Engineer: The target is an ACB domain-containing protein: MTDQETEFKRAQEYIQKAPSNGDTSNEDKLKYYAYYKQATEGPATGKRPGVFDLVARYKYDAWAKLGKLSKEEAMAGYVKTLEQSAPEWRKYFEQTTSKL

The starting nanobody, numbered sequentially along its chain, is: EVQLLESGGGLVQPGGSLRLSCAASGFTLSKFAMSWVRQAPGKGPEWVSGIMDGPDETYYADSVKGRFTISRDNSKNTLYLQMNSLRAEDTAVYYCARQSQPLSGEDVTYRGQGTLVTVSS

This is the structural model for those sequences.
């Protein structure tokens, strides 16, 4: 597993488990979703969701906007988004690793 | 099991009022953004109104602004649509729908079976 893949997986774990949930804006949540989908599944496929679920449409549009962005670039984008909103996020893993 | 059940539809004259209800079960209503969508006979679905899962921020299609009010009662796990100054073009089956979570990878859309509103003289 590359250093970039390790960073991406740690950033994803932080977003899922860190106690600061609820502080993330909806705009940033869409960025995390889009980069995650691009990093794991590549460019957007399938049909744009209908009007019964506008959040699903926003999620699809955010993913589709990434176009042909590579999986590696999407991993970097995910981590960069987190660094901008939580610059000290890596410290979460330093405490977990050192104490266990 | 997630379930949504719309009620309160019926026949009403132009200019009248109705209040639609959407009873939610299997999940906590206040944790999800919710919307009302309507579908007139022979037409595609049209988004009508939405309410956010956090602060009670509400949104409306231009065609219903000033006439319709979305609200919820978290103690009853129920979503409402108050419809005033009804017009013939408001005739439709009205559905409530639970919006996806932004960070969820799951793309399942939940909606009820709908309730019919007929606005006619």
């Amino acid at each position: 597993m590359t250093d970039q893949e390790t960073e991406f997986k740690r950033a994803q774990e932080y977003i899922q488990k860190a106690p600061s949930n609820g502080d993330t804006s909806n705009e940033d949540k869409l960025k995390y979703y889009a980069y995650y989908k691009q990093a794991t599944e590549g460019p957007a496929t399938g049909k744009r969701p209908g009007v019964f679920d506008l959040v699903a449409r926003y999620k699809y549009d955010a993913w589709a906007k990434l176009g042909k962005l590579s999986k590696e670039e999407a991993m970097a984008g995910y981590v960069k988004t987190l660094e901008q909103s939580a610059p000290e996020w890596r410290k979460y893993f330093e405490q977990t690793t050192s104490k266990l | 099991e997630v379930q949504l059940l719309e009620s309160g539809g019926g026949l009403v004259q132009p200019g009248g009022s109705l209040r639609l209800s959407c009873a939610a079960s299997g999940f906590t209503l206040s944790k999800f953004a919710m919307s009302w969508v309507r579908q007139a006979p022979g037409k595609g679905p049209e988004w009508v109104s939405g309410i956010m899962d956090g602060p009670d921020e509400t949104y409306y299609a231009d065609s219903v602004k000033g006439r319709f009010t979305i609200s919820r009662d978290n103690s009853k796990n129920t979503l409402y649509l108050q419809m005033n100054s009804l017009r013939a073009e408001d005739t439709a089956v009205y559905y409530c729908a639970r919006q996806s979570q932004p960070l969820s990878g799951e793309d399942v859309t939940y909606r009820g079976q709908g309730t019919l509103v007929t606005v006619s003289s």

Analyst: Every structure and binding outcome here comes from computation rather than experiment.

Engineer: The first round is S100I in the binder's CDR3 loop. What happens?

Analyst: S100 hydrogen-bonds to target D53 through both backbone and side chain. Isoleucine ranks far worse, and the binder cannot be placed reliably. Losing the hydroxyl and adding bulk beside a carboxylate probably both hurt.

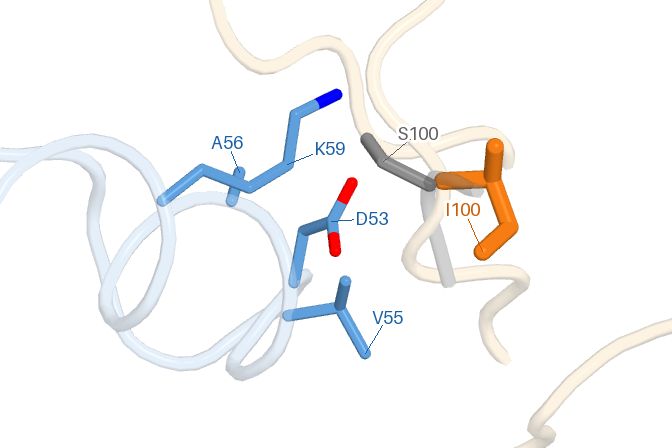
S100I is overlaid on the earlier pose, with the old side chain gray, the new one orange, and target D53, V55, A56 and K59 blue. Only one of the repeated predictions is pictured each time, with dashes for its possible hydrogen bonds; the description keeps to bonds found in a majority of the models.

Engineer: What about Q99K, next door?

Analyst: Q99 hydrogen-bonds to the backbone of target F52 and L54 and rests against D53 and V55. Lysine greatly reduces predicted binding and leaves the pose uncertain. An amide both donates and accepts hydrogen bonds, so lysine, which only donates, may match that backbone poorly.

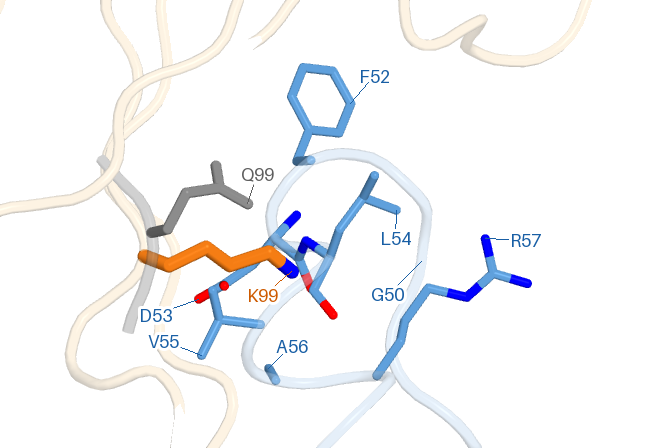
Q99K is overlaid on the earlier pose near target F52, D53 and L54.

Engineer: And Q99R?

Analyst: It replaces the same backbone-binding amide and gives a far poorer predicted binder. No dependable pose emerges. Arginine offers more donors, but is probably too long and lacks an acceptor.

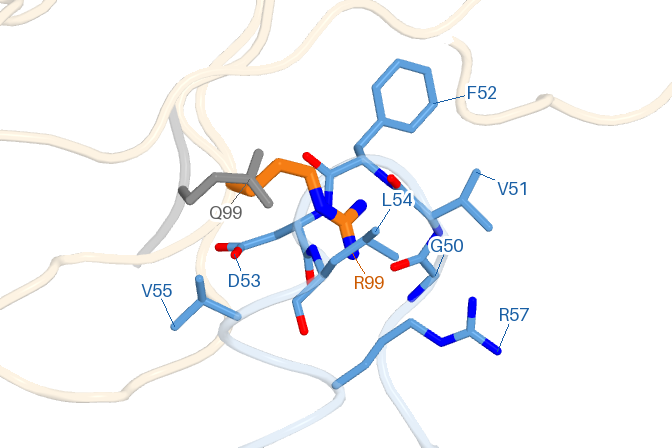
Q99R is overlaid on the earlier pose near target F52, L54 and R57.

Engineer: Further along CDR3, how does D107N fare?

Analyst: D107 forms a salt bridge with target K59. The mutation ranks better and becomes the incumbent, the design that subsequent mutations build on. N107 hydrogen-bonds to K59 and contacts target A56. A neutral amide may cost less to shield from water while still engaging the lysine.

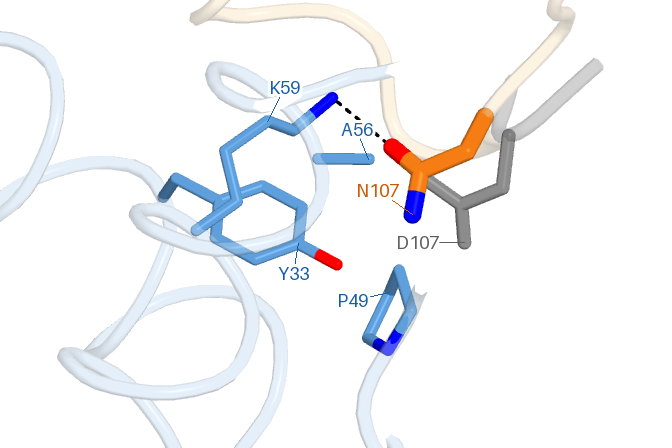
D107N is shown with target Y33, P49, A56 and K59.

Engineer: What does adding G105A do?

Analyst: G105, in CDR3, makes a backbone hydrogen bond to target K37. Predicted binding improves, so A105 joins N107 in the incumbent. The bond stays, the new methyl meets target Y36, and binder L103 gains contact with target I15. Alanine probably fills a small gap and may steady the loop.

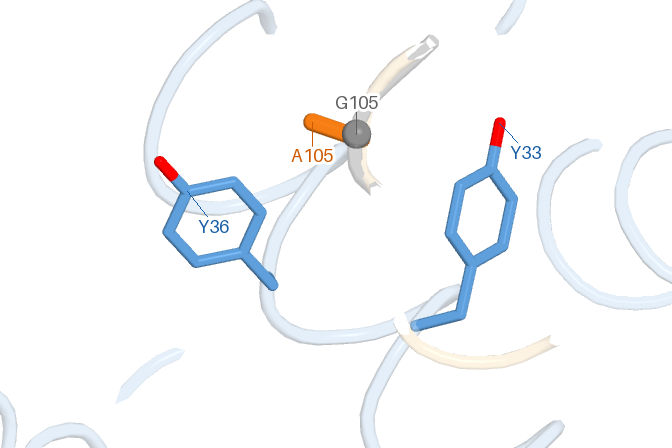
G105A is shown with target Y33 and Y36.

Engineer: How about its neighbour, with E106D?

Analyst: E106 only grazes target K59. Aspartate ranks worse. It grazes K59 too, but binder A105 loses its bond to target K37, and binder T109 loses its hydrogen bond and packing with target D53. The shorter side chain may alter how the loop sits.

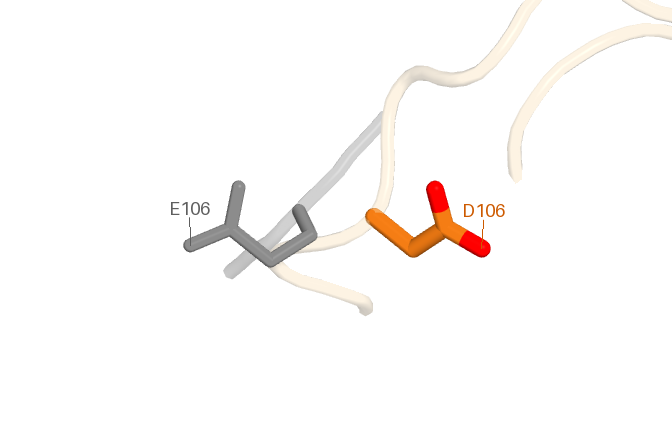
E106D is shown with no target residue close enough to draw.

Engineer: What comes of L103P?

Analyst: This CDR3 leucine lies against target I15, K29 and Y32, all in helices. Proline is predicted to weaken binding sharply, with no trustworthy pose. It probably cannot reach that surface, and its ring may distort the loop.

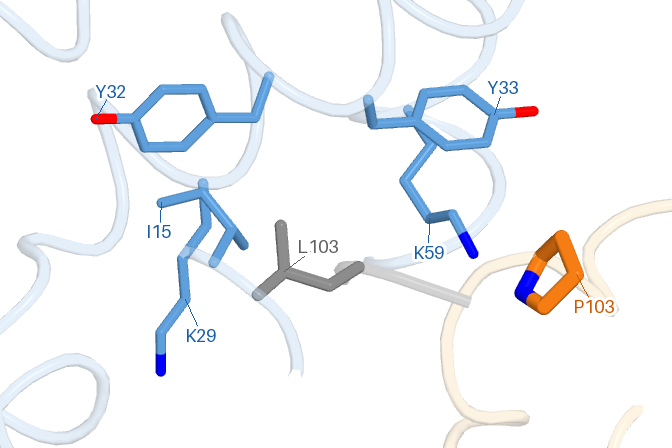
L103P is overlaid on the earlier pose near target I15, K29 and Y32.

Engineer: How does an aromatic ring do, in Q99Y?

Analyst: The incumbent's glutamine bonds to the backbone of target F52 and L54. Tyrosine ranks far worse, and its placement is unreliable. A rigid ring is probably too bulky to reproduce those bonds.

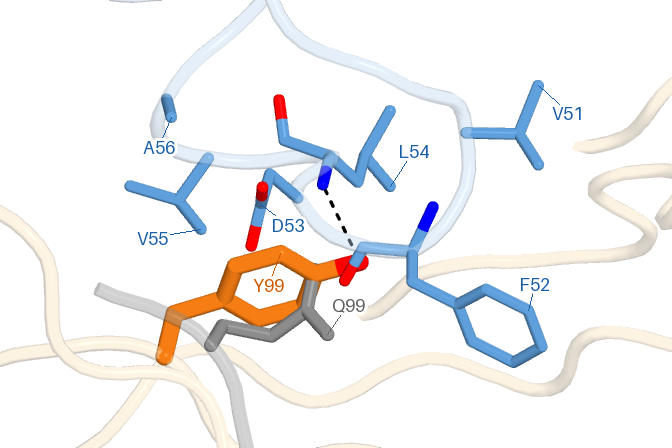
Q99Y is shown with target F52, D53, L54 and V55.

Engineer: And the same ring in V108Y?

Analyst: V108, in CDR3, just brushes target D53. Predicted binding is essentially unchanged, and the incumbent keeps valine. Tyrosine makes equally marginal contact, suggesting that this side chain lies largely outside the interface.

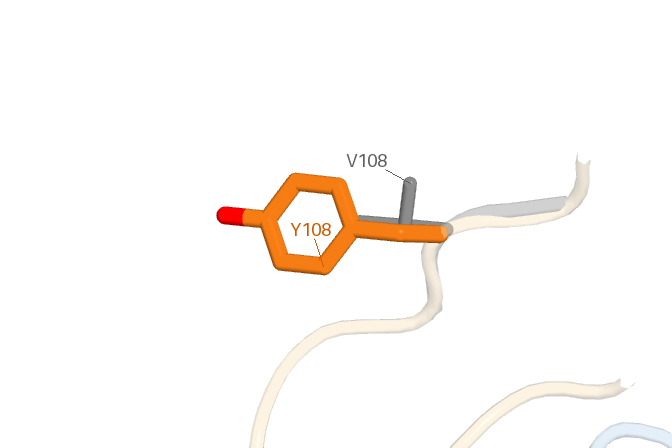
V108Y is shown with no target residue near enough to include.

Engineer: What happens with P102V?

Analyst: P102, in CDR3, sits against target K29 and V55. Valine makes a much poorer predicted binder. The pose shifts, leaving it only skimming target Y33, V55 and K59. It may lose proline's fit without reaching far enough to make replacement contacts.

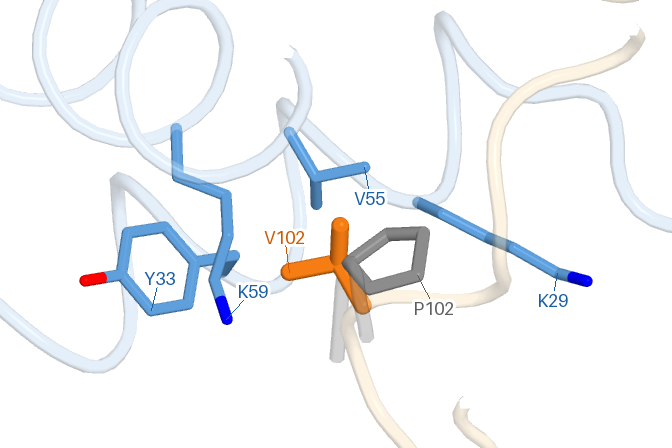
P102V is shown with target K29, Y33, V55 and K59.

Engineer: What about a smaller residue at 99, with Q99V?

Analyst: Besides its hydrogen bonds, Q99 leans on target D53 and V55. Predicted binding falls steeply, and no clear pose results. Valine's side chain cannot hydrogen-bond, so avoiding bulk is apparently not enough.

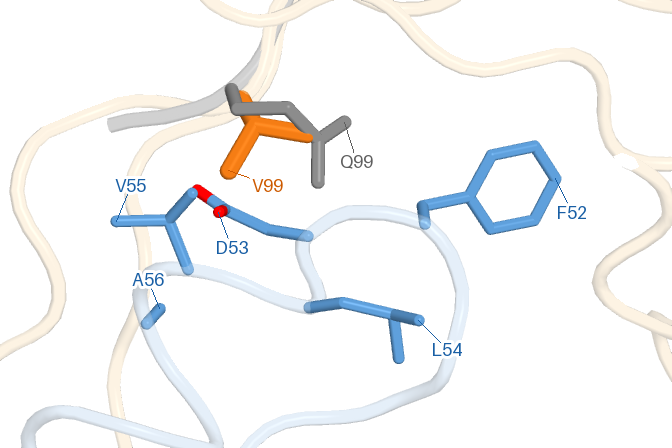
Q99V is overlaid on the earlier pose near target F52, D53, L54 and V55.

Engineer: And A97Y, at the base of CDR3?

Analyst: A97 touches target F52. The variant ranks far worse and has no reliable placement. Binder framework residues V37, P45, Y95 and R111 also surround F52, so tyrosine probably takes space that the target's ring needs.

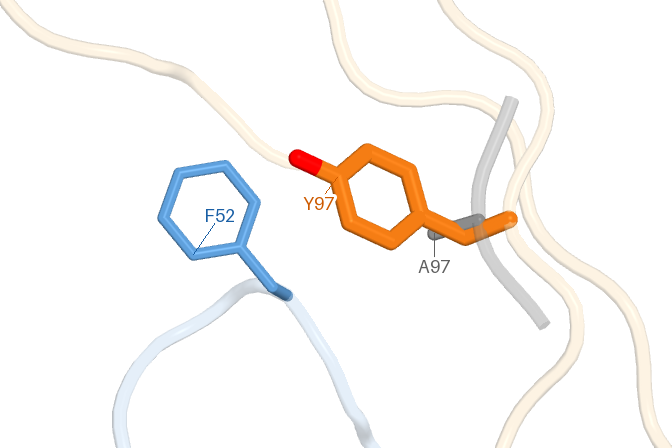
A97Y is shown with target F52.

Engineer: How does N107D compare, now that A105 is present?

Analyst: N107 contacts target A56 and hydrogen-bonds to K59. Restoring aspartate reduces predicted binding. It regains the K59 salt bridge and also touches A56, so that contact alone cannot explain asparagine's advantage. The cost of partly burying a charge remains a plausible reason.

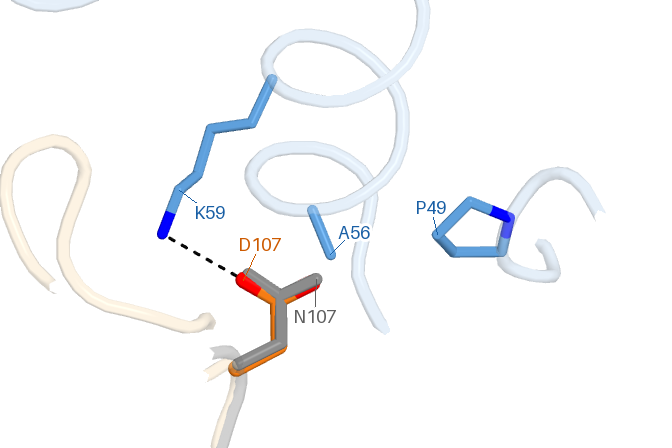
N107D is shown with target P49, A56 and K59.

Engineer: What does Q99D do?

Analyst: Q99 lies against target D53 while bonding to the backbone on either side. Aspartate ranks far worse. It bonds to the backbone of target L54 and V55, but brings its negative charge close to D53, and binder A97 loses target F52. Elsewhere, binder M52 gains contact with target N26 and V55, and binder E57 hydrogen-bonds to N26. Charge repulsion probably outweighs these gains.

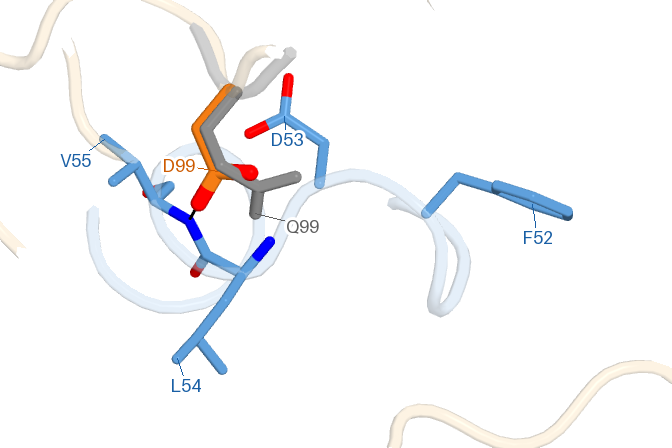
Q99D is shown with target F52, D53, L54 and V55.

Engineer: How about S104I, in the middle of CDR3?

Analyst: S104 hydrogen-bonds to target K59 through its backbone. Isoleucine is predicted to weaken binding. That bond survives, but binder L103 loses target I15 and binder A105 loses its bond to target K37. The larger side chain may displace its neighbours.

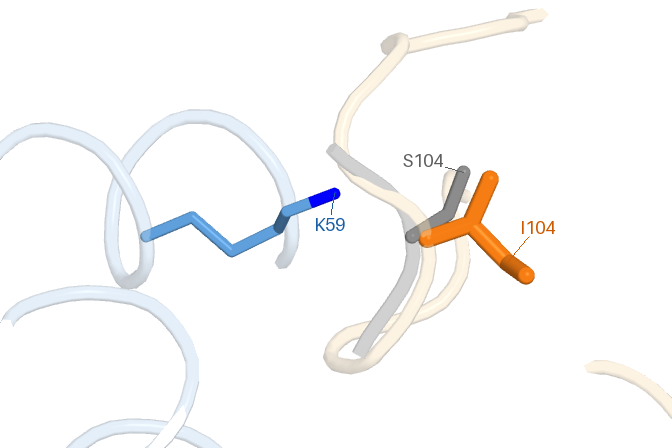
S104I is shown with target K59.

Engineer: And N107T, which keeps that position neutral and polar?

Analyst: Asparagine engages target A56 and K59. With threonine, predicted binding is greatly reduced. It makes no lasting target contact, and the links from binder A105 to target K37 and binder T109 to target D53 disappear. Neutrality seems insufficient without the amide's reach and shape.

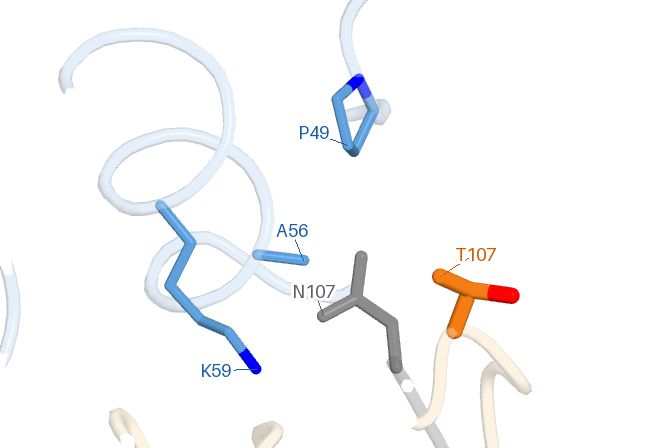
N107T is shown with target P49, A56 and K59.

Engineer: Where does P102I rank?

Analyst: It replaces the proline resting on target K29 and V55. It ranks better, and I102 enters the incumbent. Isoleucine nestles against target N26, K29 and L30, while its backbone hydrogen-bonds to K59. Valine is similarly branched and hydrophobic, so isoleucine's extra carbon probably supplies the reach to this helix.

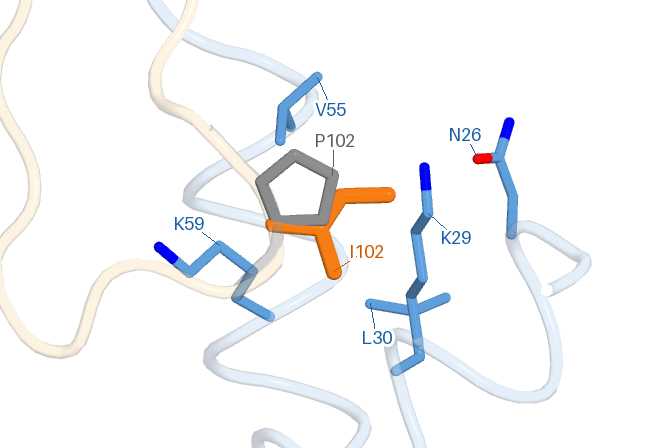
P102I is shown with target N26, K29, L30, V55 and K59.

Engineer: What does S100M do on that incumbent?

Analyst: S100 still hydrogen-bonds to target D53. Methionine gives a far poorer predicted binder, with no credible pose, so serine stays. Both flexible methionine and branched isoleucine fare badly, suggesting a need for small size, a hydroxyl or both.

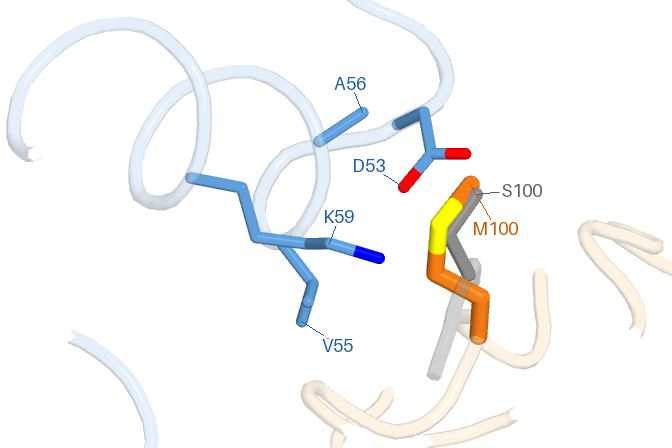
S100M is overlaid on the earlier pose near target D53, V55, A56 and K59.

Engineer: Which design is best overall?

Analyst: The one carrying D107N, G105A and P102I ranks far better than the start and has a confidently predicted interface: EVQLLESGGGLVQPGGSLRLSCAASGFTLSKFAMSWVRQAPGKGPEWVSGIMDGPDETYYADSVKGRFTISRDNSKNTLYLQMNSLRAEDTAVYYCARQSQILSAENVTYRGQGTLVTVSS

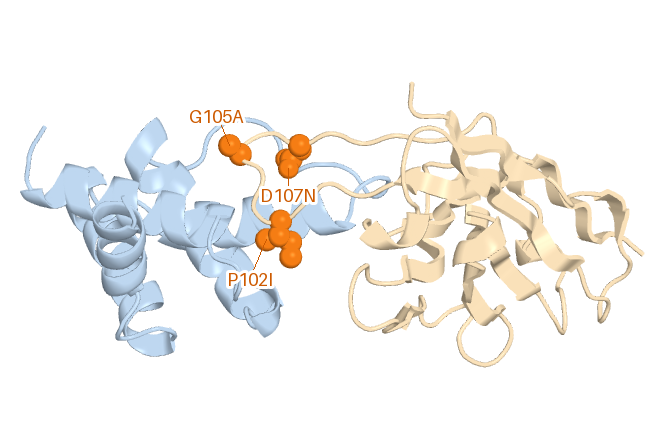
The whole final complex shows the target in pale blue and the binder in pale orange, with I102, A105 and N107 as orange spheres.

Engineer: What does this target want from a binder?

Analyst: The predictions favor a close fit around target V51, F52 and L54, supplied by binder framework residues V37, P45, W47, Y95 and R111, with a small A97 leaving room for F52. They favor glutamine at 99 to bond with the target backbone, and the small hydroxyl side chains of S100 and T109 for target D53.

Against the target's helices, they favor hydrophobic reach from binder I102 and L103, a methyl at 105 for target Y36, and a neutral amide at 107 for target K59, which the CDR3 backbone also engages.

They disfavor bulk at binder positions 97, 100 and 104, charged or hydrophobic replacements at 99, valine at 102, proline at 103, and aspartate or threonine at 107. Even marginal positions deserve care: 108 tolerates tyrosine, but shortening E106 costs neighbouring contacts and reduces predicted binding.